# Designing a minibinder for a Fis-like protein

The target is a putative Fis-like DNA-binding protein from Xanthomonadaceae, and the sequence used here may represent one domain of it.

Target sequence: MQQNPPSRANDSGRSSSPRPPLREHVAQSVRRYLRDLNGVEANDVYEIVLREMEIPLFVEVLNHCEGNQSRAAALLGIHRATLRKKLKDYGLV

Starting binder, 87 residues: SKIKKLVNILKKKVPSVSRKDMKKGVYTLIEQYKEMKKLRGNKSLSKKEIKRRQVLIRKKYDKKLLKLGISPLDAPELYNIVKKELQ

Predicted structure:
Amino acid sequence: MQQNPPSRANDSGRSSSPRPPLREHVAQSVRRYLRDLNGVEANDVYEIVLREMEIPLFVEVLNHCEGNQSRAAALLGIHRATLRKKLKDYGLV
Amino acid sequence: SKIKKLVNILKKKVPSVSRKDMKKGVYTLIEQYKEMKKLRGNKSLSKKEIKRRQVLIRKKYDKKLLKLGISPLDAPELYNIVKKELQ
């Protein structure tokens, strides 16, 4: 089993639910990021967040599909060529 | 030492990263600080060009930190901690 990229465990103790929704984690992480930029401009927040979400998504789906990219693309609902390009760009293949 | 202090602080912020990798992360953030400081001291560049190059430096170091398991979403917080200690 592939572990997700290291996550920020500094959110310990703040969730009121045993399994907070993914959208809450994303919102919290982005809010913290924007607060801490401290005057440095950002023009790539979309790409940063997309990569953080897509890498673990692709890893988990590929593991489920036993490495079969065609099955993974079908499960993800994207074209096989699209998945192949993203995997190459992220260095997952 | 100052490095050990920073590793301890940053490890508390990102517990999932090993102490060995966080030590490398501290040195990486120190390099980023030095590069940013050098850029801000460049009198031949406009404010617009400095801002543009600051973005490029951040992206360069985000990649280096990611290889150590440090998310770009955490990088600004950790950088600010290191920057404050070096000022």
């Amino acid at each position: 089993m592939q572990q997700n990229p290291p996550s920020r465990a500094n959110d310990s103790g703040r969730s009121s639910s045993p399994r907070p929704p993914l959208r809450e984690h994303v919102a919290q992480s982005v809010r913290r990021y924007l607060r801490d930029l401290n005057g440095v401009e950002a023009n790539d927040v979309y790409e940063i967040v997309l990569r953080e979400m897509e890498i673990p998504l692709f890893v988990e789906v590929l593991n489920h599909c036993e490495g079969n990219q065609s099955r993974a693309a079908a499960l993800l609902g994207i074209h096989r060529a699209t998945l192949r390009k993203k995997l190459k760009d992220y260095g997952l293949v | 030492s100052k490095i050990k202090k920073l590793v301890n602080i940053l490890k508390k912020k990102v517990p999932s990263v090993s102490r060995k990798d966080m030590k490398k992360g501290v040195y990486t953030l120190i390099e980023q600080y030095k590069e940013m400081k050098k850029l801000r001291g460049n009198k031949s560049l406009s404010k617009k060009e400095i801002k543009r190059r600051q973005v490029l430096i951040r992206k360069k170091y985000d990649k280096k930190l990611l290889k150590l398991g440090i998310s770009p979403l955490d990088a600004p917080e950790l950088y600010n901690i290191v920057k404050k200690e070096l000022q």

The site on the target comprises two helical stretches and the loop between them. It offers aromatic and nonpolar side chains at Y33, L37, I48 and V49, acidic ones at D36, E41, D44 and E52, and basic ones at R32 and R51. All structures and outcomes here are computed predictions, plausible but untested by experiment.

In helix 3 of the starting binder, V55, R58 and K59 meet the target's loop, while L66 rests against target R51. Binder S71, just ahead of helix 4, hydrogen-bonds to target E52. Helix 4 then brings L73 and P76 against target Y33 and its neighbors. Each candidate is made from the current lead, the best design so far, and compared with it.

## The periphery and the charged contacts

What happens when S16I puts a nonpolar side chain in a binder loop?

Result: Computed binding is essentially unchanged, and the starting design remains the current lead. Neither serine nor isoleucine makes a lasting contact with the target, which probably explains why the difference in chemistry matters so little.

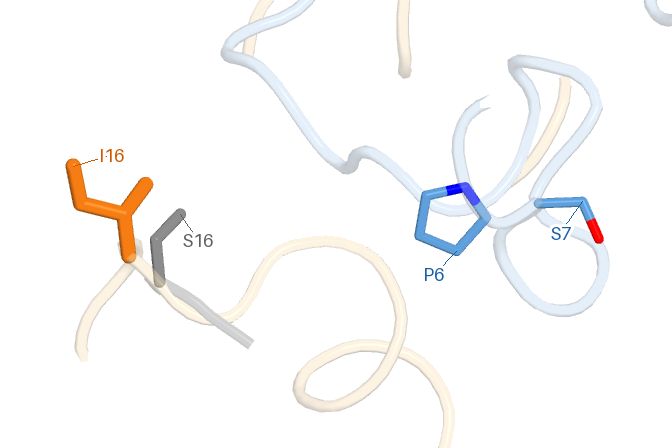
Binder S16I with target P6 and S7, showing the old side chain in gray, the new one in orange and target residues in blue. The close-ups each come from a single predicted structure, whose polar contacts are dashed; the text counts only contacts that most of the models share.

How does the binder fare with V14L/R58E/S71N?

Result: Computed binding goes down sharply, and the candidate is dropped. In the current lead, R58 forms a salt bridge with target D44 and S71 hydrogen-bonds to target E52, while V14 has no regular partner. The candidate cannot be placed reliably on the target. Repulsion between the new glutamate and D44 is a plausible cause, although the other substitutions may contribute.

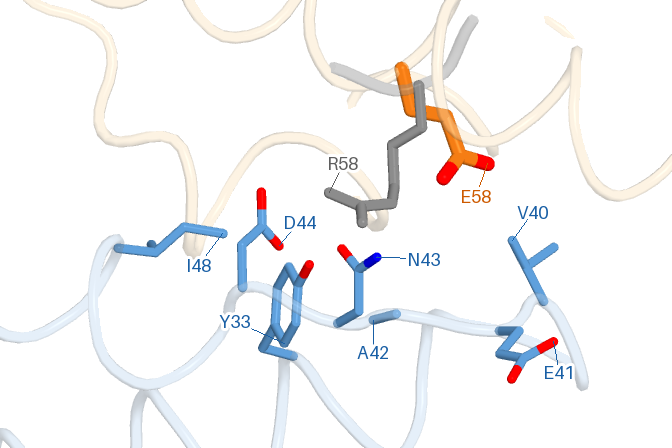
Binder R58E with target Y33, I48 and the loop from V40 to D44.

What does the charge reversal E77R do in helix 4?

Result: The candidate is superior by the score and becomes the current lead. Binder E77 lies against target D36, pairing two negative charges. R77 instead lies against target R32, and binder R58 gains a hydrogen bond to target Y33. Relief of the acidic pairing and the added bond may both help, but one like-charge pairing replaces another, so charge alone is an incomplete explanation.

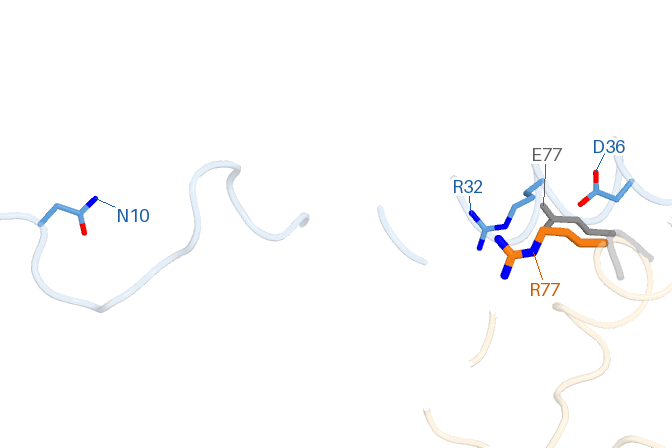
Binder E77R with target N10, R32 and D36.

## The nonpolar patch and the adjoining loop

With R77 carried forward, what follows from V55R/P72A/L73P?

Result: It is far inferior by the score and is set aside. Before the change, binder V55 touches target E41, P72 touches target I48, and L73 sits among target Y33, I48 and E52. Afterward, no dependable bound arrangement emerges. Moving the proline along by one position may reshape the start of helix 4 while removing leucine's nonpolar surface, but that effect cannot be separated from V55R.

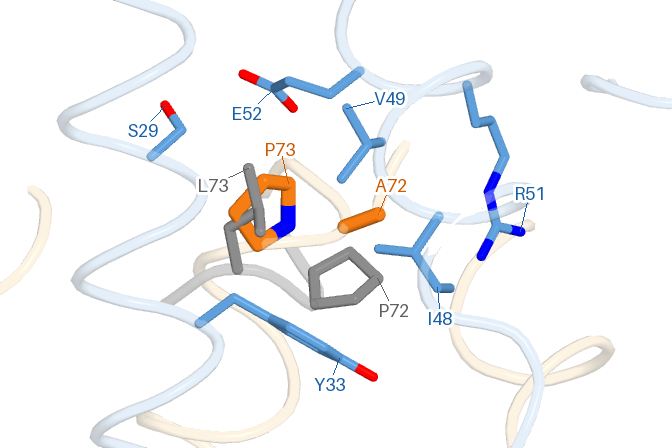
Binder L73P and P72A with target residues including Y33, I48 and E52.

How does R58M/P76N/N80R compare with the current lead?

Result: Computed binding goes down steeply, so nothing is kept. In the current lead, R58 bonds to target Y33 and D44, P76 rests on target Y33, D36 and L37, and N80 hydrogen-bonds to the backbone of D36. Methionine cannot replace arginine's polar bonds, and asparagine puts a polar group where a nonpolar ring fits. Either could hurt, though the candidate's position is too uncertain to show what is lost.

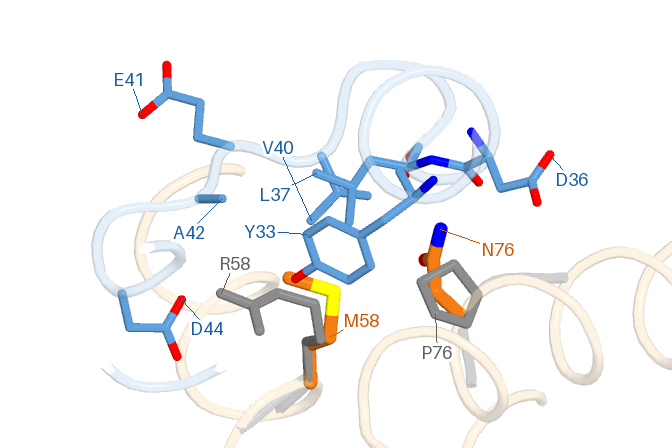
Binder R58M and P76N, overlaid on the earlier design's pose, with target Y33, D36, L37 and D44.

What is the effect of P72S/L73D/N80R, all in helix 4?

Result: By the score this candidate is greatly inferior, and the current lead stands. No trustworthy placement is found. Binder P72 and L73 both cover target I48, with L73 also meeting target Y33 and E52. An aspartate here would probably be costly to bury and repelled by E52. N80R may also disturb the backbone hydrogen bond to target D36, but it is not tested alone.

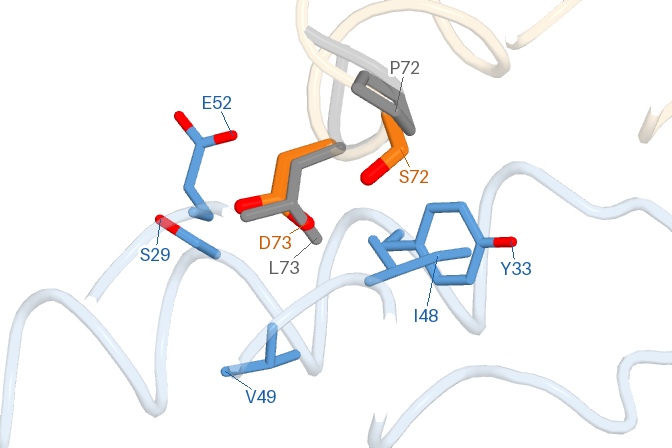
Binder L73D and P72S, superimposed on the earlier design's pose, with target Y33, I48, V49 and E52.

What comes of K59Q, which removes a positive charge from helix 3?

Result: Computed binding holds about level, and K59 stays. The lysine hydrogen-bonds to target N43 and lies against target D44. Glutamine preserves both contacts and adds a hydrogen bond to D44. The new bond may simply offset the lost attraction to an acidic loop, so an extra contact need not mean a better design.

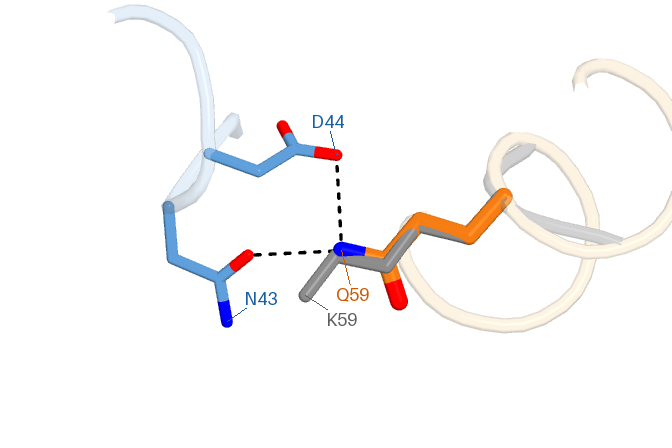
Binder K59Q with target N43 and D44.

How does the interface respond to L73F?

Result: Computed binding goes up, making this candidate the current lead. Phenylalanine retains leucine's contacts with target Y33, I48 and E52 and extends to target S29 and V49. The larger ring appears to fill this partly nonpolar surface more completely. The gain comes even though binder R58 loses its hydrogen bond to target Y33 and binder D74 now sits near the like-charged target E52.

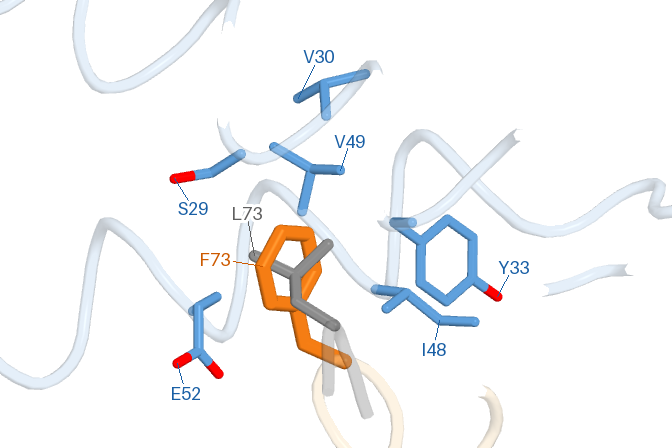
Binder L73F with target S29, V30, Y33, I48, V49 and E52.

## The contact faces of helices 3 and 4

With F73 and R77 in place, what does K4E/R58K/L66I do?

Result: The combination is superior by the score, and all three substitutions pass into the current lead. Binder position 58 trades a salt bridge with target D44 for a hydrogen bond to target Y33 and contact with target L37. I66 lies against target R51, as leucine does, and position 4 in helix 1 stays clear of the interface. Elsewhere, binder K51 meets target E41, while binder R77 no longer rests on target R32. The rearrangement at 58 is a tempting explanation, but this candidate does not isolate it.

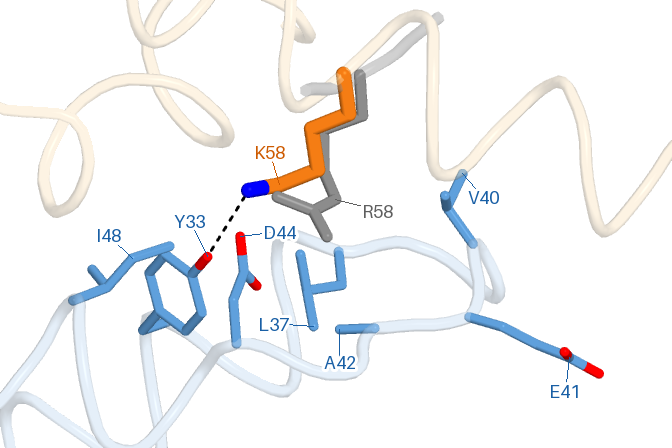
Binder R58K with target residues including Y33, L37 and D44.

Where does F73V leave the design?

Result: Computed binding goes down by a wide margin, and F73 is retained. Valine reaches only target E52, giving up the ring's contacts with target S29, Y33, I48 and V49. The like-charge approach of binder D74 to E52 also disappears, without making up the loss. Nonpolar character alone seems insufficient here, since the side chain also needs reach.

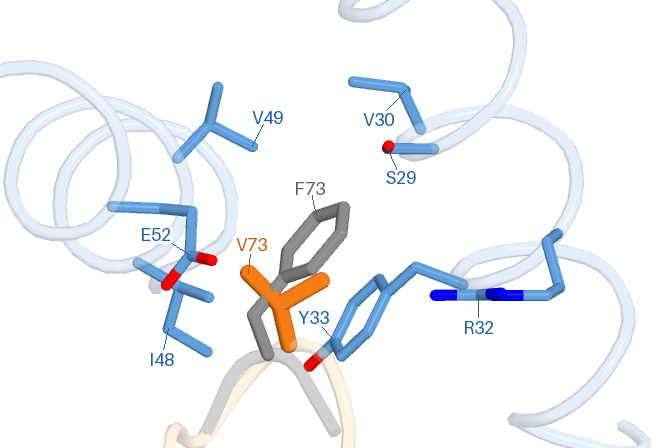
Binder F73V with target residues including S29, Y33, I48, V49 and E52.

What happens when P76I exchanges one nonpolar residue for another?

Result: The candidate is far inferior by the score and is discarded. Isoleucine touches target Y33, D36 and L37, just as proline does. Farther away, however, binder S71 loses its hydrogen bond to target E52, and binder D74 is no longer close to that residue. This suggests that proline's compact ring or constrained backbone helps seat helix 4 and the loop before it.

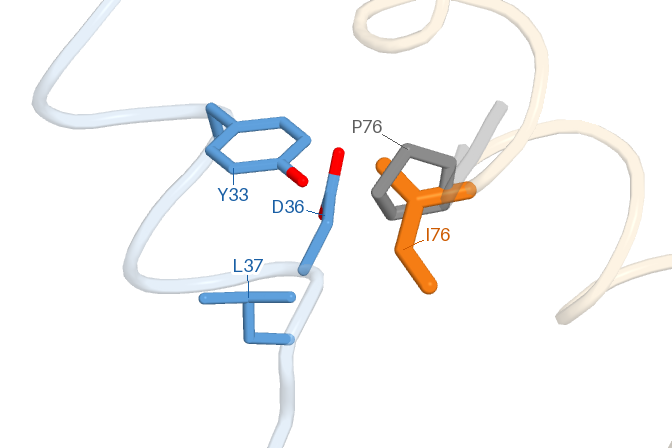
Binder P76I with target Y33, D36 and L37.

How does I66H in helix 3 fare?

Result: Computed binding goes down, so isoleucine stays. Both side chains lie against target R51, and the contacts do not explain the difference. One possibility is that an aliphatic side chain suits the hydrocarbon stem of arginine better than a polar ring does.

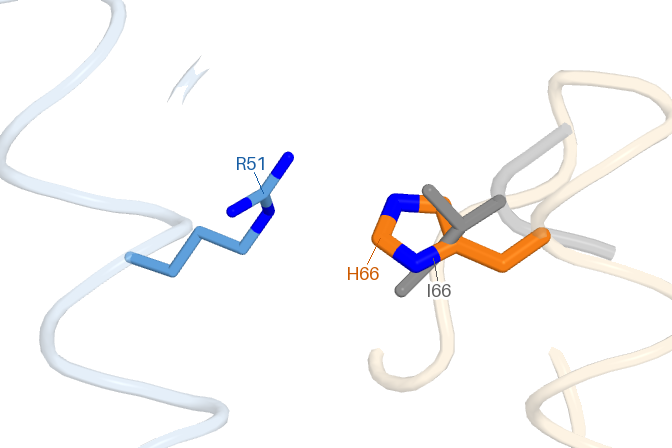
Binder I66H with target R51.

What is the combined effect of the binder substitutions K51R/F73V/N80E?

Result: This candidate is markedly inferior by the score, leaving the current lead in place. The substitutions affect binder K51 against target E41, the F73 ring on the nonpolar patch, and N80 at the backbone of target D36. With no reliable model of the complex, the new contacts are unknown. F73V causes a large drop by itself and could account for this one, though a glutamate near D36 may add repulsion.

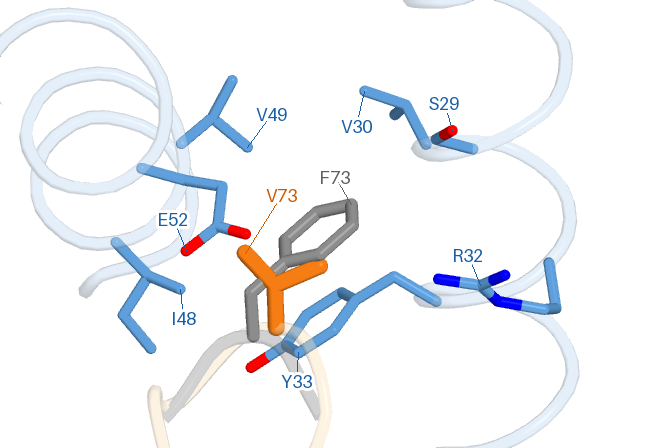
Binder F73V, placed on the earlier design's pose, with target S29, Y33, I48, V49 and E52.

## Around target L37 and V40

What does Q54V in helix 3 change?

Result: The two designs are about even by the score, and Q54 is kept. Glutamine only grazes target V40, whereas valine settles against it, and binder K51 gains a salt bridge with target E41. These additions look favorable, and the contacts alone do not show why they bring no clear benefit.

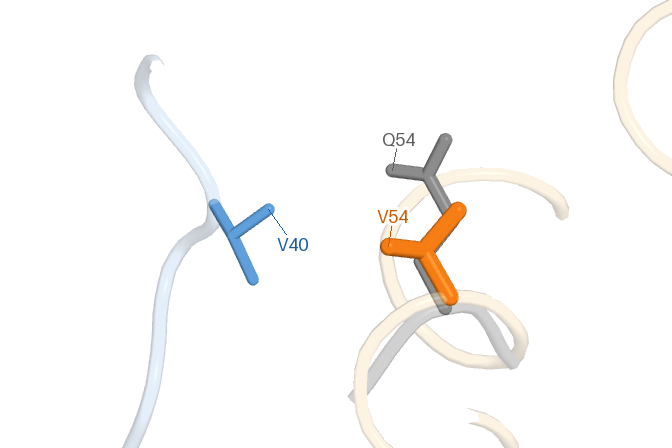
Binder Q54V with target V40.

How does K58L compare with the current lead?

Result: Computed binding goes down, and the substitution is not adopted. Lysine hydrogen-bonds to target Y33 and lies along target L37. Leucine cannot make that bond and only brushes target L37, V40 and A42. Meanwhile, binder K51 exchanges its packing against target E41 for a salt bridge. Position 58 appears to benefit from a long chain with a hydrogen-bonding tip.

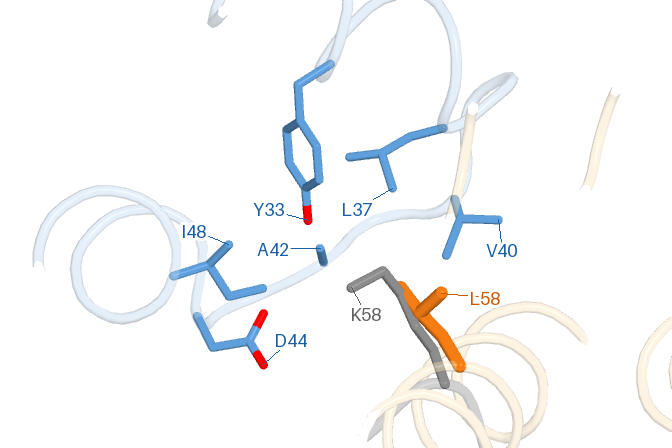
Binder K58L with target residues including Y33, L37, V40 and A42.

What follows when P76K brings a positive charge into helix 4?

Result: The candidate is inferior by a large margin in the score, so proline remains. Its placement on the target is too doubtful to assign contacts. Lysine might seem a good partner for target D36, but proline also rests on target Y33 and L37, where a long, charged chain probably fits poorly. Together with P76I, this points to a need for proline's particular shape.

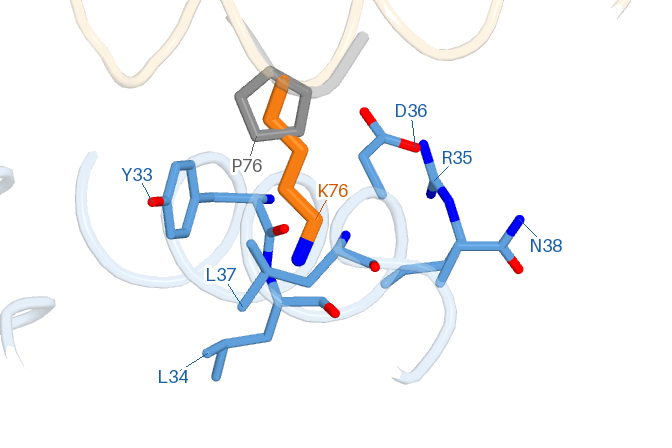
Binder P76K, overlaid on the earlier design's pose, with the target stretch from Y33 to N38.

How does V55L/K58R/I66S, along helix 3, turn out?

Result: Computed binding goes down, and the current lead is unchanged. Binder position 55 shifts from target E41 to A42. Arginine at 58 returns to the salt bridge with target D44 and touches target V40, in place of lysine's contacts with target Y33 and L37. Serine at 66 scarcely reaches target R51. The losses at 58 and 66 are plausible causes, but no single substitution can be blamed.

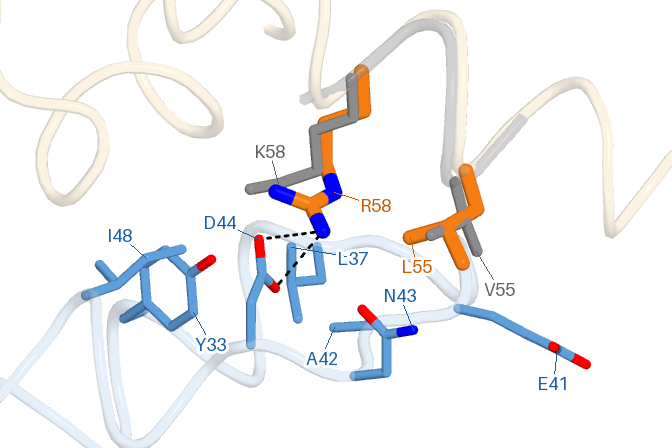
Binder K58R and V55L with target residues including Y33, L37, E41, A42 and D44.

## The interface as a whole

The best design overall carries K4E/R58K/L66I/L73F/E77R. It is far superior to the start by the score, and its interface is predicted with confidence.

Final sequence: SKIEKLVNILKKKVPSVSRKDMKKGVYTLIEQYKEMKKLRGNKSLSKKEIKRRQVLIKKKYDKKLIKLGISPFDAPRLYNIVKKELQ

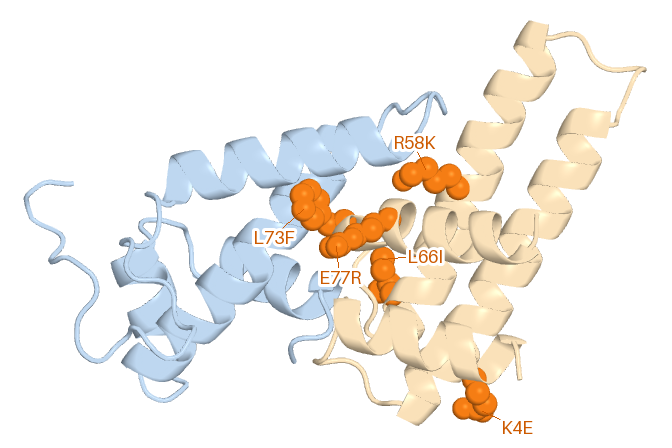
The final complex, with the target in pale blue, the binder in pale orange and side chains that differ from the start as orange spheres.

The predictions favor two anchors on binder helix 4. Position 73 does best with a large aromatic side chain spanning target S29, Y33, I48, V49 and E52: phenylalanine outperforms leucine, and valine falls far short. Position 76 favors proline against target Y33, D36 and L37, with both isoleucine and lysine carrying heavy penalties.

On binder helix 3, the predictions favor a long hydrogen-bond donor at 58, where lysine reaches target Y33, and an aliphatic residue at 66 against target R51. Lysine and glutamine serve about equally at 59, and the substitutions at 16 and 54 make little difference. Back on helix 4, arginine is preferred to glutamate at 77. Binder S71 and N80 keep their hydrogen bonds to target E52 and the backbone of target D36, although their individual worth is untested.

The predictions argue against shrinking the binder's side chain at 73, replacing the proline at 76, or using leucine at 58 or histidine at 66. Less directly, they also discourage adding acidic side chains opposite target D36, D44 and E52.